# Reshaping a nanobody against an IS110-like transposase domain

Our starting design is a nanobody that meets its target with all three CDR loops and a little framework. That target is a Parcubacteria group protein containing a transposase IS110-like N-terminal domain.

Target sequence: MTTAQKQSCMFVGIDVHKDTHTAVGISPYGEKLFEITVGNYKEDFEALDKKVKEHSGVFSPFFGLEDVRGYGERLSGYLYDKYPVYHVPSILVDRQRQNATHPEKNDSLDALGVAKVMIQNMFHPH

Starting nanobody: QVQLVESGGGLVQPGRSLRLSCAASGYIDSRYLMAWYRQAPGKQRELVASIYSDGYANYADSVKGRFTISRDNGKNTVYLQMNSLKPEDTAVYYCNVNLEDYWGQGTQVTVSS

In silico complex, binder last:
Amino acid sequence: MTTAQKQSCMFVGIDVHKDTHTAVGISPYGEKLFEITVGNYKEDFEALDKKVKEHSGVFSPFFGLEDVRGYGERLSGYLYDKYPVYHVPSILVDRQRQNATHPEKNDSLDALGVAKVMIQNMFHPH
Amino acid sequence: QVQLVESGGGLVQPGRSLRLSCAASGYIDSRYLMAWYRQAPGKQRELVASIYSDGYANYADSVKGRFTISRDNGKNTVYLQMNSLKPEDTAVYYCNVNLEDYWGQGTQVTVSS
Repeated sequence: MTTAQKQSCMFVGIDVHKDTHTAVGISPYGEKLFEITVGNYKEDFEALDKKVKEHSGVFSPFFGLEDVRGYGERLSGYLYDKYPVYHVPSILVDRQRQNATHPEKNDSLDALGVAKVMIQNMFHPH
Repeated sequence: QVQLVESGGGLVQPGRSLRLSCAASGYIDSRYLMAWYRQAPGKQRELVASIYSDGYANYADSVKGRFTISRDNGKNTVYLQMNSLKPEDTAVYYCNVNLEDYWGQGTQVTVSS
């Protein structure tokens, strides 16, 4: 992804859990635009989509999910038809957490870490 | 390789309307945001309007209420209806799928007495 393409995106990182998912949207410059925690049913996913559209402005939403246990299958299925979805490896999220100002674990910081990994990979294509 | 072809530009008087079309050749993932940009001579390219696959649209403040973006996902085509045109709208108009790094030649819109 080029610098110009990256500057056109809102990155949405999702920390997936058994019954709930926490999403954090960030601007191309890393600024937090929204946070929402939703359940695991269609109405919850529609609330997420509404939040995304309310905060994306002219940015194209680009999703990243960290899902080691498969609990995000319903959510990813809902998103896959509407948006680009990237699978974020847990090892990259762990590195991001260790480099953060607050290296403690919680759902909001984990979701932010997923979104930051997406920016880093798009800045440094390998 | 995807090619984007803009059409519908022209020379019009202030207050008139134009409708721009953009057709993609090749494969386009319809889940991506489609957009219109414009660039006046000596200025940076600016976003005019964008539209999601489900029809939700956003507009730059300078065109709100005057321009309408629409898309036909079955034809990989995006449109820009431009009403109440002003001299300030004079520019080359480009369409883009947000994650594509390719640009067409654009279509010239000139609004002048």

We number sequentially along each chain, without an antibody numbering scheme. Nothing here is measured: every structure and outcome is a computational prediction.

In CDR1, Arg31 and Tyr32 cover the target's Tyr80 to Pro84 stretch, and Leu33 rests on target Ser60. CDR2 lies against target Lys53 and its neighbors, framework Leu47 meets target Val58, and CDR3 reaches target Gln5, Ser60 and Phe62. We compare each mutant with the baseline, the best design so far. Replacements are always in the nanobody.

## p.Leu33Ile, p.Ser53Lys, p.Asp54Gly and p.Tyr56His

Leu33 packs on target Ser60, and Ser53 grazes target Lys82. Asp54 forms salt bridges with target Lys53 and Lys82, despite sitting near the like charge of target Asp49, while Tyr56 leans on that same Lys53.

This mutant is a poorer predicted binder, with no reliable pose. Removing an acid and adding a lysine beside two target lysines looks unfavorable, but we cannot single out one replacement.

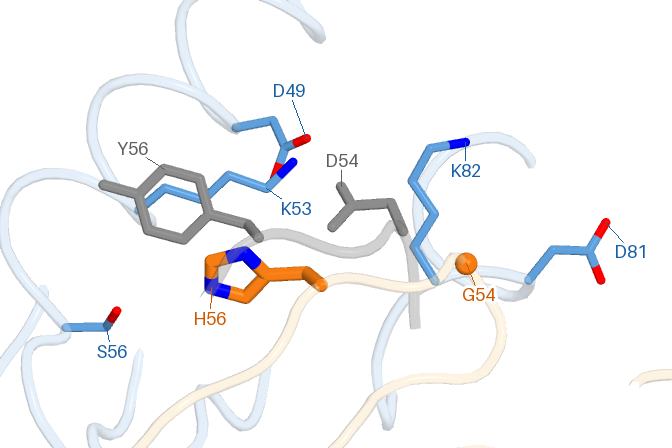
Replacements p.Tyr56His and p.Asp54Gly near target Asp49, Lys53 and Lys82, with old side chains gray, new ones orange and target residues blue. The close-ups each come from a single predicted structure, whose polar contacts are dashed; the text follows the consensus of the predictions, so the two can differ.

## p.Tyr52Gln

Tyr52, in CDR2, packs against target Lys53, Pro61 and Tyr83 and hydrogen-bonds to target Ser56.

With glutamine here, we expect a weaker binder, and the model settles on no convincing arrangement. Glutamine can still hydrogen-bond, so the missing ingredient is probably the broad, rigid ring.

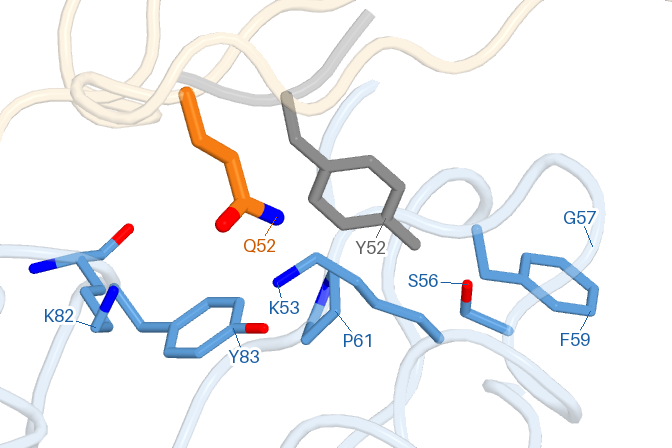
Replacement p.Tyr52Gln among target Lys53, Ser56, Pro61 and Tyr83.

## p.Glu100Gln

Glu100, in CDR3, only brushes target Gln5. This replacement keeps its shape and removes its charge.

The result is a better predicted binder and becomes our baseline. Gln100 makes the same faint contact, so the contacts do not explain the gain.

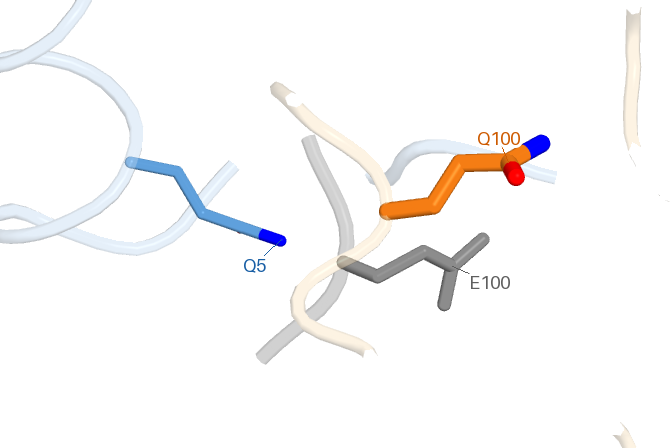
Replacement p.Glu100Gln beside target Gln5.

## p.Leu33Asn, p.Ala57Gly, p.Asn98Phe and p.Leu99Tyr

Leu33 and Asn98 both rest on target Ser60, Leu99 packs on target Phe62, and Ala57 has no lasting contact.

Together, these give what is expected to be a stronger binder, and we carry all four forward. Asn33 keeps the packing on target Ser60 and adds a backbone hydrogen bond to it, while Tyr32 gains target Phe62. Tyr99 only grazes target Ser8, and neither Gly57 nor Phe98 touches the target consistently. Better seating of CDR1 may be the reason, though the credit belongs to the group.

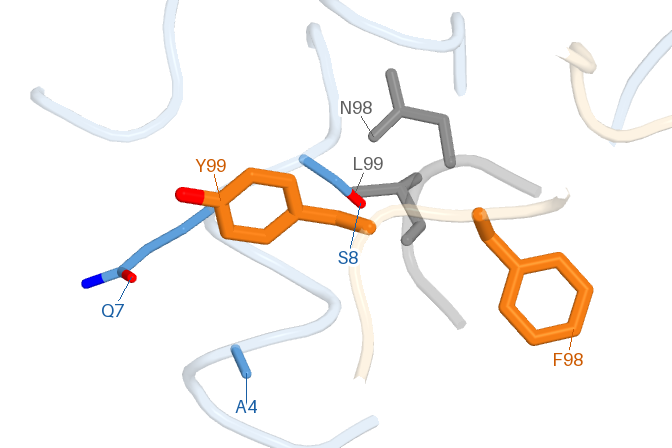
Replacements p.Leu99Tyr and p.Asn98Phe near target Ala4, Gln7 and Ser8, with the old binder laid onto the new pose.

## p.Tyr32Trp

Tyr32 now lies against target Phe62 and Pro84. Tryptophan offers a larger aromatic face.

This is a far better predicted binder, and our new baseline. Trp32 keeps both partners and extends to target Cys9, Ser60 and Pro125. The indole presumably fills a largely nonpolar patch that tyrosine only partly covers. In this complex, Phe98 and Tyr99 are also well engaged with the target.

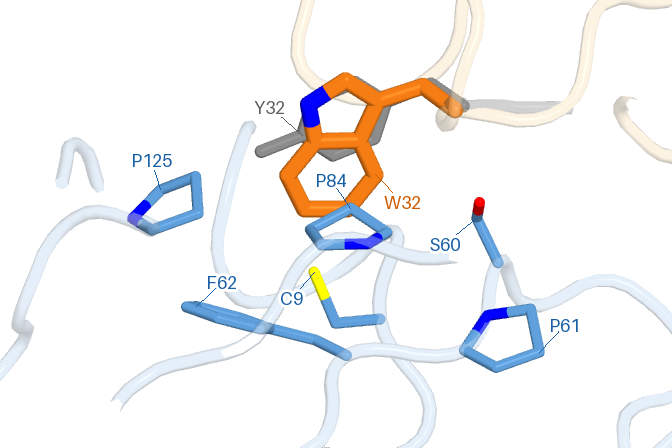
Replacement p.Tyr32Trp among target Cys9, Ser60, Phe62, Pro84 and Pro125.

## p.Ser30Arg, p.Trp32Asn, p.Tyr99Leu and p.Gln100Tyr

Ser30 and Gln100 have no persistent contacts, whereas Trp32 covers the patch we just described. Tyr99 packs on target Met1 and Gln5, makes backbone hydrogen bonds with target Gln5 and Ser8, and hydrogen-bonds to target His124.

We expect a much weaker binder. The pose shifts, Asn32 scarcely reaches target Pro84, and Asn33 loses its backbone bond. Leu99 picks up target Phe62 and Pro84 but loses the bonds to Ser8 and His124. Arg30 stays unengaged and Tyr100 skims target Gln5. Losing the indole is a plausible cause, though it is not isolated here.

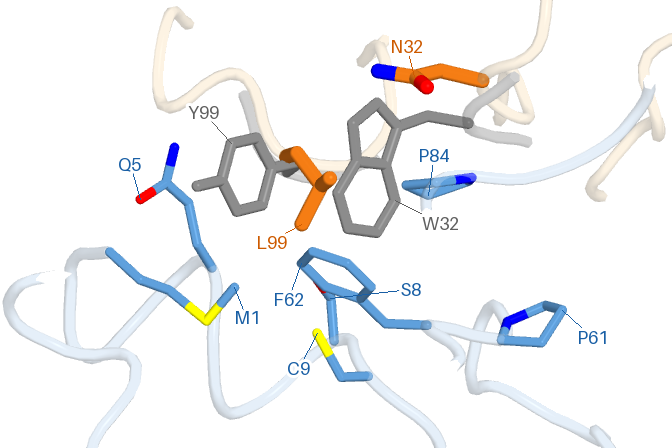
Replacements p.Tyr99Leu and p.Trp32Asn near target Met1, Gln5, Phe62 and Pro84.

## p.Phe98Tyr

Phe98, in CDR3, packs on target Ser8, Val58, Phe59 and Ser60. Tyrosine adds one hydroxyl.

The mutant is a poorer predicted binder. Tyr98 gains a hydrogen bond to the backbone of target Val58 but gives up the packing on Ser8. The new bond may not repay that loss and the cost of taking a hydroxyl out of water.

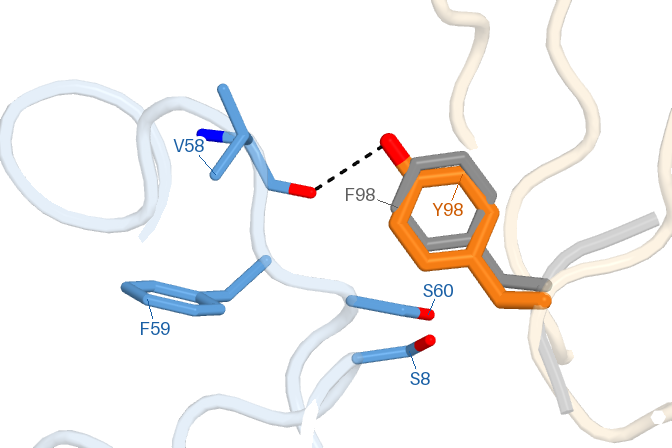
Replacement p.Phe98Tyr beside target Ser8, Val58, Phe59 and Ser60.

## p.Phe98Val

Here the same ring, spanning target Ser8 and the Val58 to Ser60 stretch, gives way to a short, branched side chain.

This too is expected to be a weaker binder. Val98 retains only target Ser60, and the pose shifts. Some contacts appear elsewhere, but Arg31 loses target Tyr83 and Pro84, and Trp32 loses target Cys9. Being hydrophobic is apparently not enough without the reach.

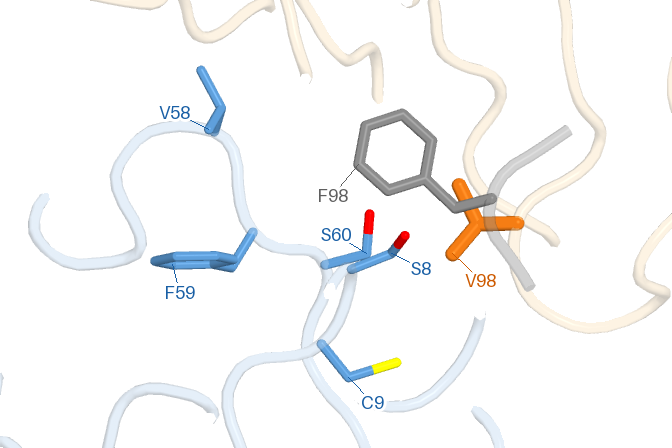
Replacement p.Phe98Val near target Ser8, Cys9, Val58, Phe59 and Ser60.

## p.Arg31Lys, p.Asp54Pro, p.Phe98Leu and p.Tyr99Trp

Arg31 hydrogen-bonds to the backbone of target Tyr80 and His126 and lies along target Asp81 to Pro84. Asp54 pairs with the two target lysines, Phe98 covers the target's Val58 loop, and Tyr99 holds its N-terminal end.

The combination is a far poorer predicted binder, with no dependable pose. Lysine lacks arginine's spread of hydrogen-bond donors and proline cannot form salt bridges, but all three loops change, so the blame remains shared.

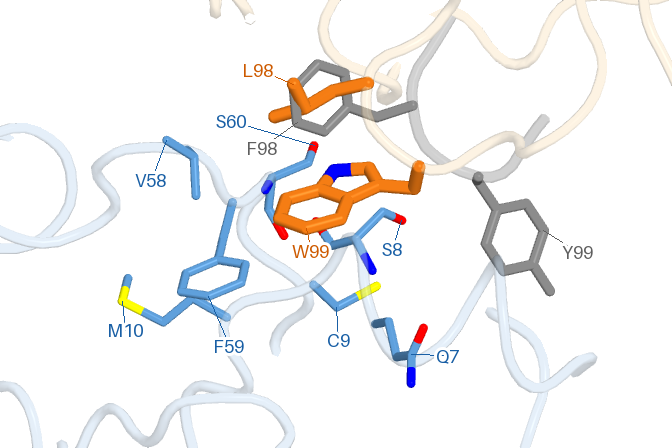
Replacements p.Tyr99Trp and p.Phe98Leu near target Ser8, Cys9, Val58 and Phe59, with the mutant laid onto the earlier design's pose.

## p.Asn33Pro

Asn33 packs on target Ser60 and makes a backbone hydrogen bond with it.

Proline gives what we expect to be a much weaker binder. Pro33 touches target Pro84 instead, the pose moves, and Arg31 loses its packing on target Lys82, Tyr83 and Pro84. Proline has no backbone NH and restricts the chain, either of which could unseat CDR1.

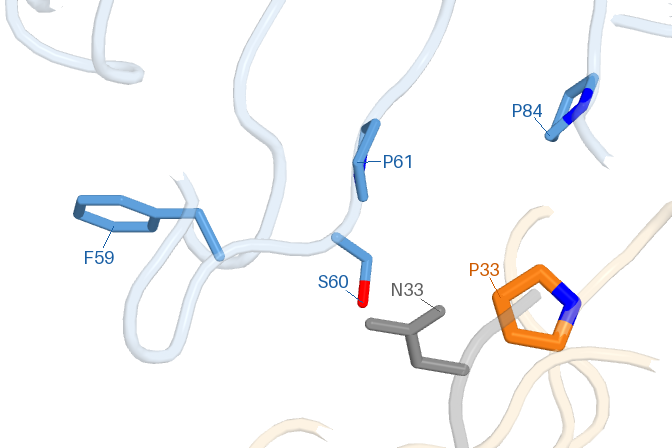
Replacement p.Asn33Pro near target Phe59, Ser60, Pro61 and Pro84.

## p.Tyr52Phe, p.Ser53Arg, p.Phe98Asn and p.Tyr99Leu

Tyr52 combines ring packing with its bond to target Ser56, and Ser53 now hydrogen-bonds to the backbone of target Lys82. Phe98 and Tyr99 engage the target's Val58 loop and N-terminal end.

Here we have a poorer predicted binder. Phe52 preserves the packing but not the bond. Arg53 bonds to the backbone of target Asp81, and Asp54 loses its salt bridge to target Lys82. Leu99 packs only on target Gln5, which Asn98 hardly touches. These losses probably add up.

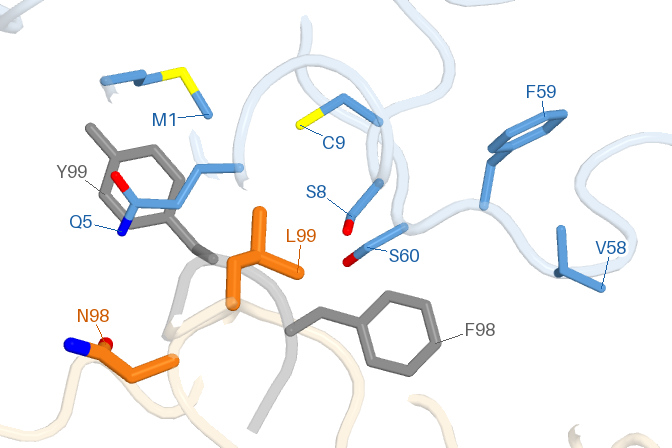
Replacements p.Tyr99Leu and p.Phe98Asn near target Met1, Gln5, Ser8 and Val58 to Ser60.

## p.Arg31Leu, p.Asp54Tyr, p.Tyr56Phe and p.Phe98Tyr

Arg31 lies along target Tyr80 to Pro84, Asp54 bridges the target lysines, Tyr56 leans on target Lys53, and Phe98 packs on the target's Val58 loop.

This mutant is expected to be a far weaker binder, and it docks differently. Leu31 lands on target Ala4 and Gln5, Tyr54 around target Ser60 and Pro61, and Phe56 on target Lys82 and Tyr83, while Tyr98 just brushes target Gly57. Removing two charged anchors may release the original orientation, and the fresh contacts do not compensate.

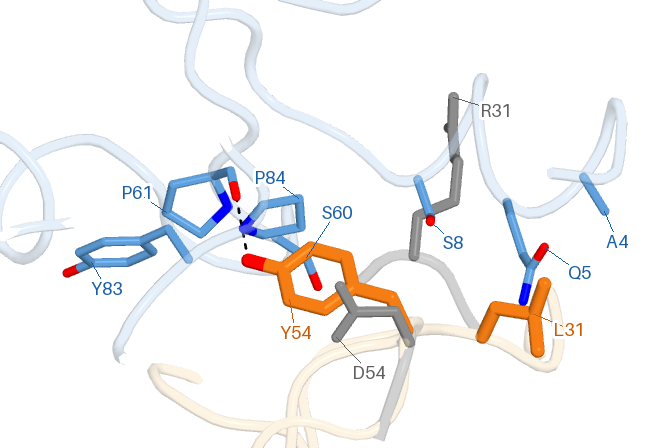
Replacements p.Arg31Leu and p.Asp54Tyr near target Ala4, Gln5, Ser60 and Pro61, with the old binder laid onto the new pose.

## p.Asn33Ser

We return to Asn33, with its packing and backbone bond to target Ser60. Serine is also polar, but shorter.

It makes a much poorer predicted binder. Ser33 hydrogen-bonds to target Ser60, yet the backbone bond and packing are gone. Despite gains elsewhere, Trp32 loses target Cys9 and Ser60, and Phe98 loses target Phe59. Alongside the proline result, this suggests that Asn33 helps position its neighbors.

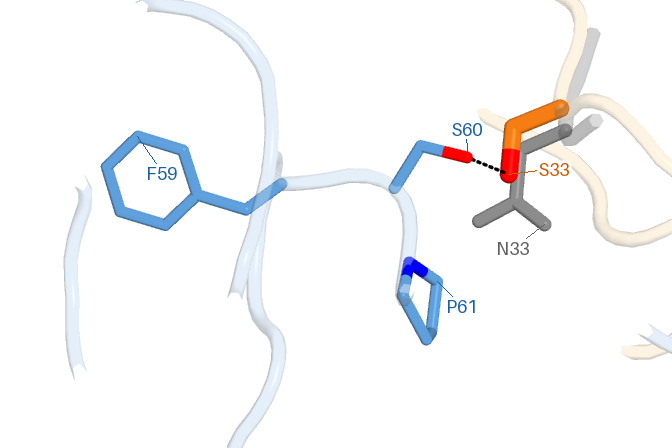
Replacement p.Asn33Ser beside target Phe59, Ser60 and Pro61.

## p.Tyr56Gly

Tyr56 has just one partner, target Lys53. Glycine removes the side chain altogether.

A weaker binder is expected. Gly56 makes no stable contact, and Tyr52 gains a bond to the backbone of target Lys53 while losing target Tyr83. The ring likely shelters the lysine's hydrocarbon chain, and glycine may also loosen CDR2.

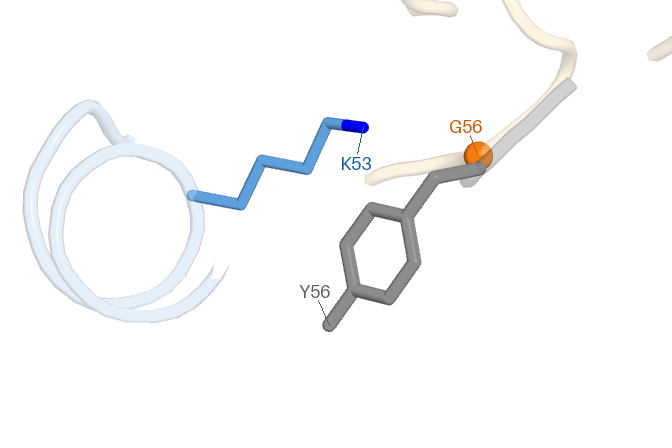
Replacement p.Tyr56Gly beside target Lys53.

## p.Tyr99Pro

Tyr99 packs on target Met1 and Gln5, with backbone bonds to target Gln5 and Ser8 and a further bond to target His124.

The proline mutant is a far poorer predicted binder and has no trustworthy pose. Proline removes both the aromatic side chain and the backbone NH, so it probably disrupts packing and hydrogen bonding together.

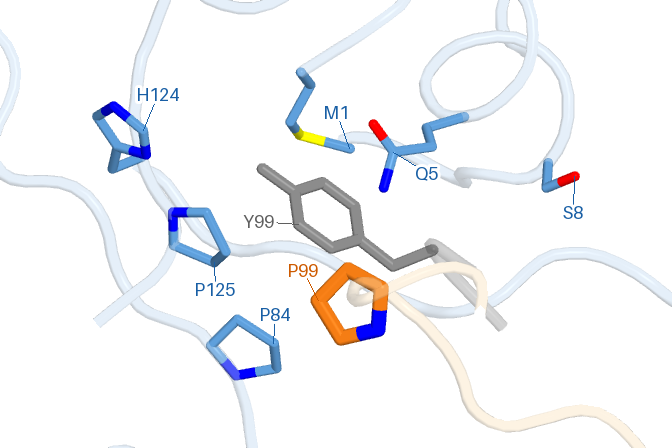
Replacement p.Tyr99Pro near target Met1, Gln5, Ser8 and His124.

## p.Asp54Tyr

Asp54 is attracted to target Lys53 and Lys82 but sits close to target Asp49. This time it changes alone.

We expect a much weaker binder, and no clear pose emerges. The salt bridges seem to outweigh any repulsion from target Asp49, although tyrosine's bulk could also contribute.

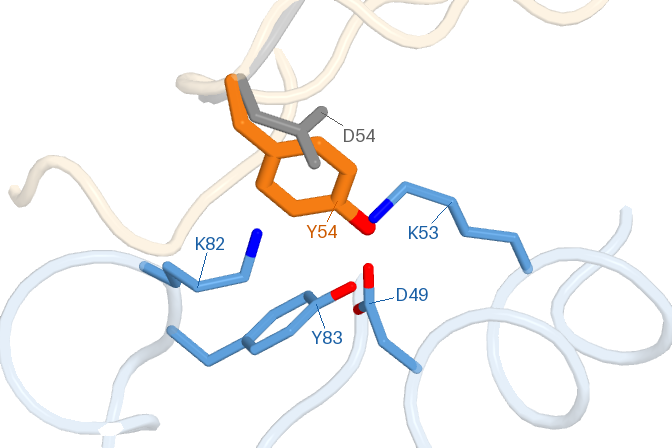
Replacement p.Asp54Tyr near target Asp49, Lys53 and Lys82, with the mutant laid onto the earlier design's pose.

## p.Ser53Leu, p.Asp54Glu, p.Tyr56Phe and p.Tyr99Leu

Ser53 bonds to the backbone of target Lys82, Asp54 and Tyr56 engage target Lys53, and Asp54 also pairs with Lys82. Tyr99 links target Met1, Gln5, Ser8 and His124.

This is a far poorer predicted binder. Glu54 keeps both salt bridges and Phe56 keeps its packing. Leu53, however, merely grazes target Asp81, and Leu99 gains target Cys9 but loses the bonds to Ser8 and His124. The missing hydrogen bonds may explain the decline, but keeping the charge is clearly no guarantee.

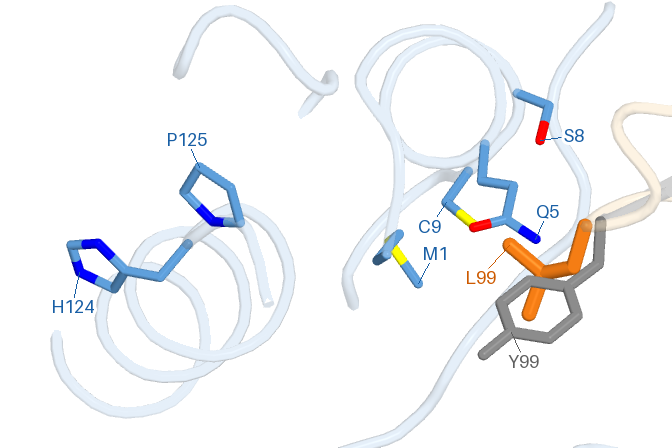
Replacement p.Tyr99Leu near target Met1, Gln5, Ser8, Cys9 and His124.

## What this target wants from a binder

Our best design carries p.Tyr32Trp, p.Leu33Asn, p.Ala57Gly, p.Asn98Phe, p.Leu99Tyr and p.Glu100Gln. It is a far better predicted binder than the start, with a confidently modelled interface.

Final nanobody: QVQLVESGGGLVQPGRSLRLSCAASGYIDSRWNMAWYRQAPGKQRELVASIYSDGYGNYADSVKGRFTISRDNGKNTVYLQMNSLKPEDTAVYYCNVFYQDYWGQGTQVTVSS

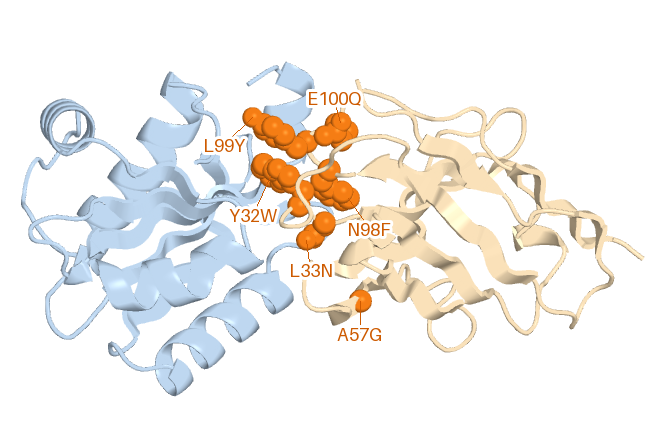
The whole final complex, with the target pale blue, the binder pale orange and side chains that differ from the start as orange spheres.

In CDR1, the predictions favor a large aromatic, Trp32, over target Phe62 and Pro84, with Asn33 holding the backbone bond to target Ser60. Arg31 makes extensive contacts along target Tyr80 to Pro84, though it is never changed alone.

In CDR2, they favor an acid, Asp54, between target Lys53 and Lys82, with the rings of Tyr52 and Tyr56 against that Lys53. Small, polar Ser53 also fits, on evidence from combined replacements only.

In CDR3, they favor the plain ring of Phe98 on target Val58 to Ser60, Tyr99 linking the target's N-terminal end to His124, and neutral Gln100 over glutamate.

The predictions argue against proline at nanobody positions 33 and 99, serine at 33, tyrosine at 54 or 98, and removing the interface rings. Above all, they do not reward a new hydrogen bond that comes at the expense of well-fitted packing.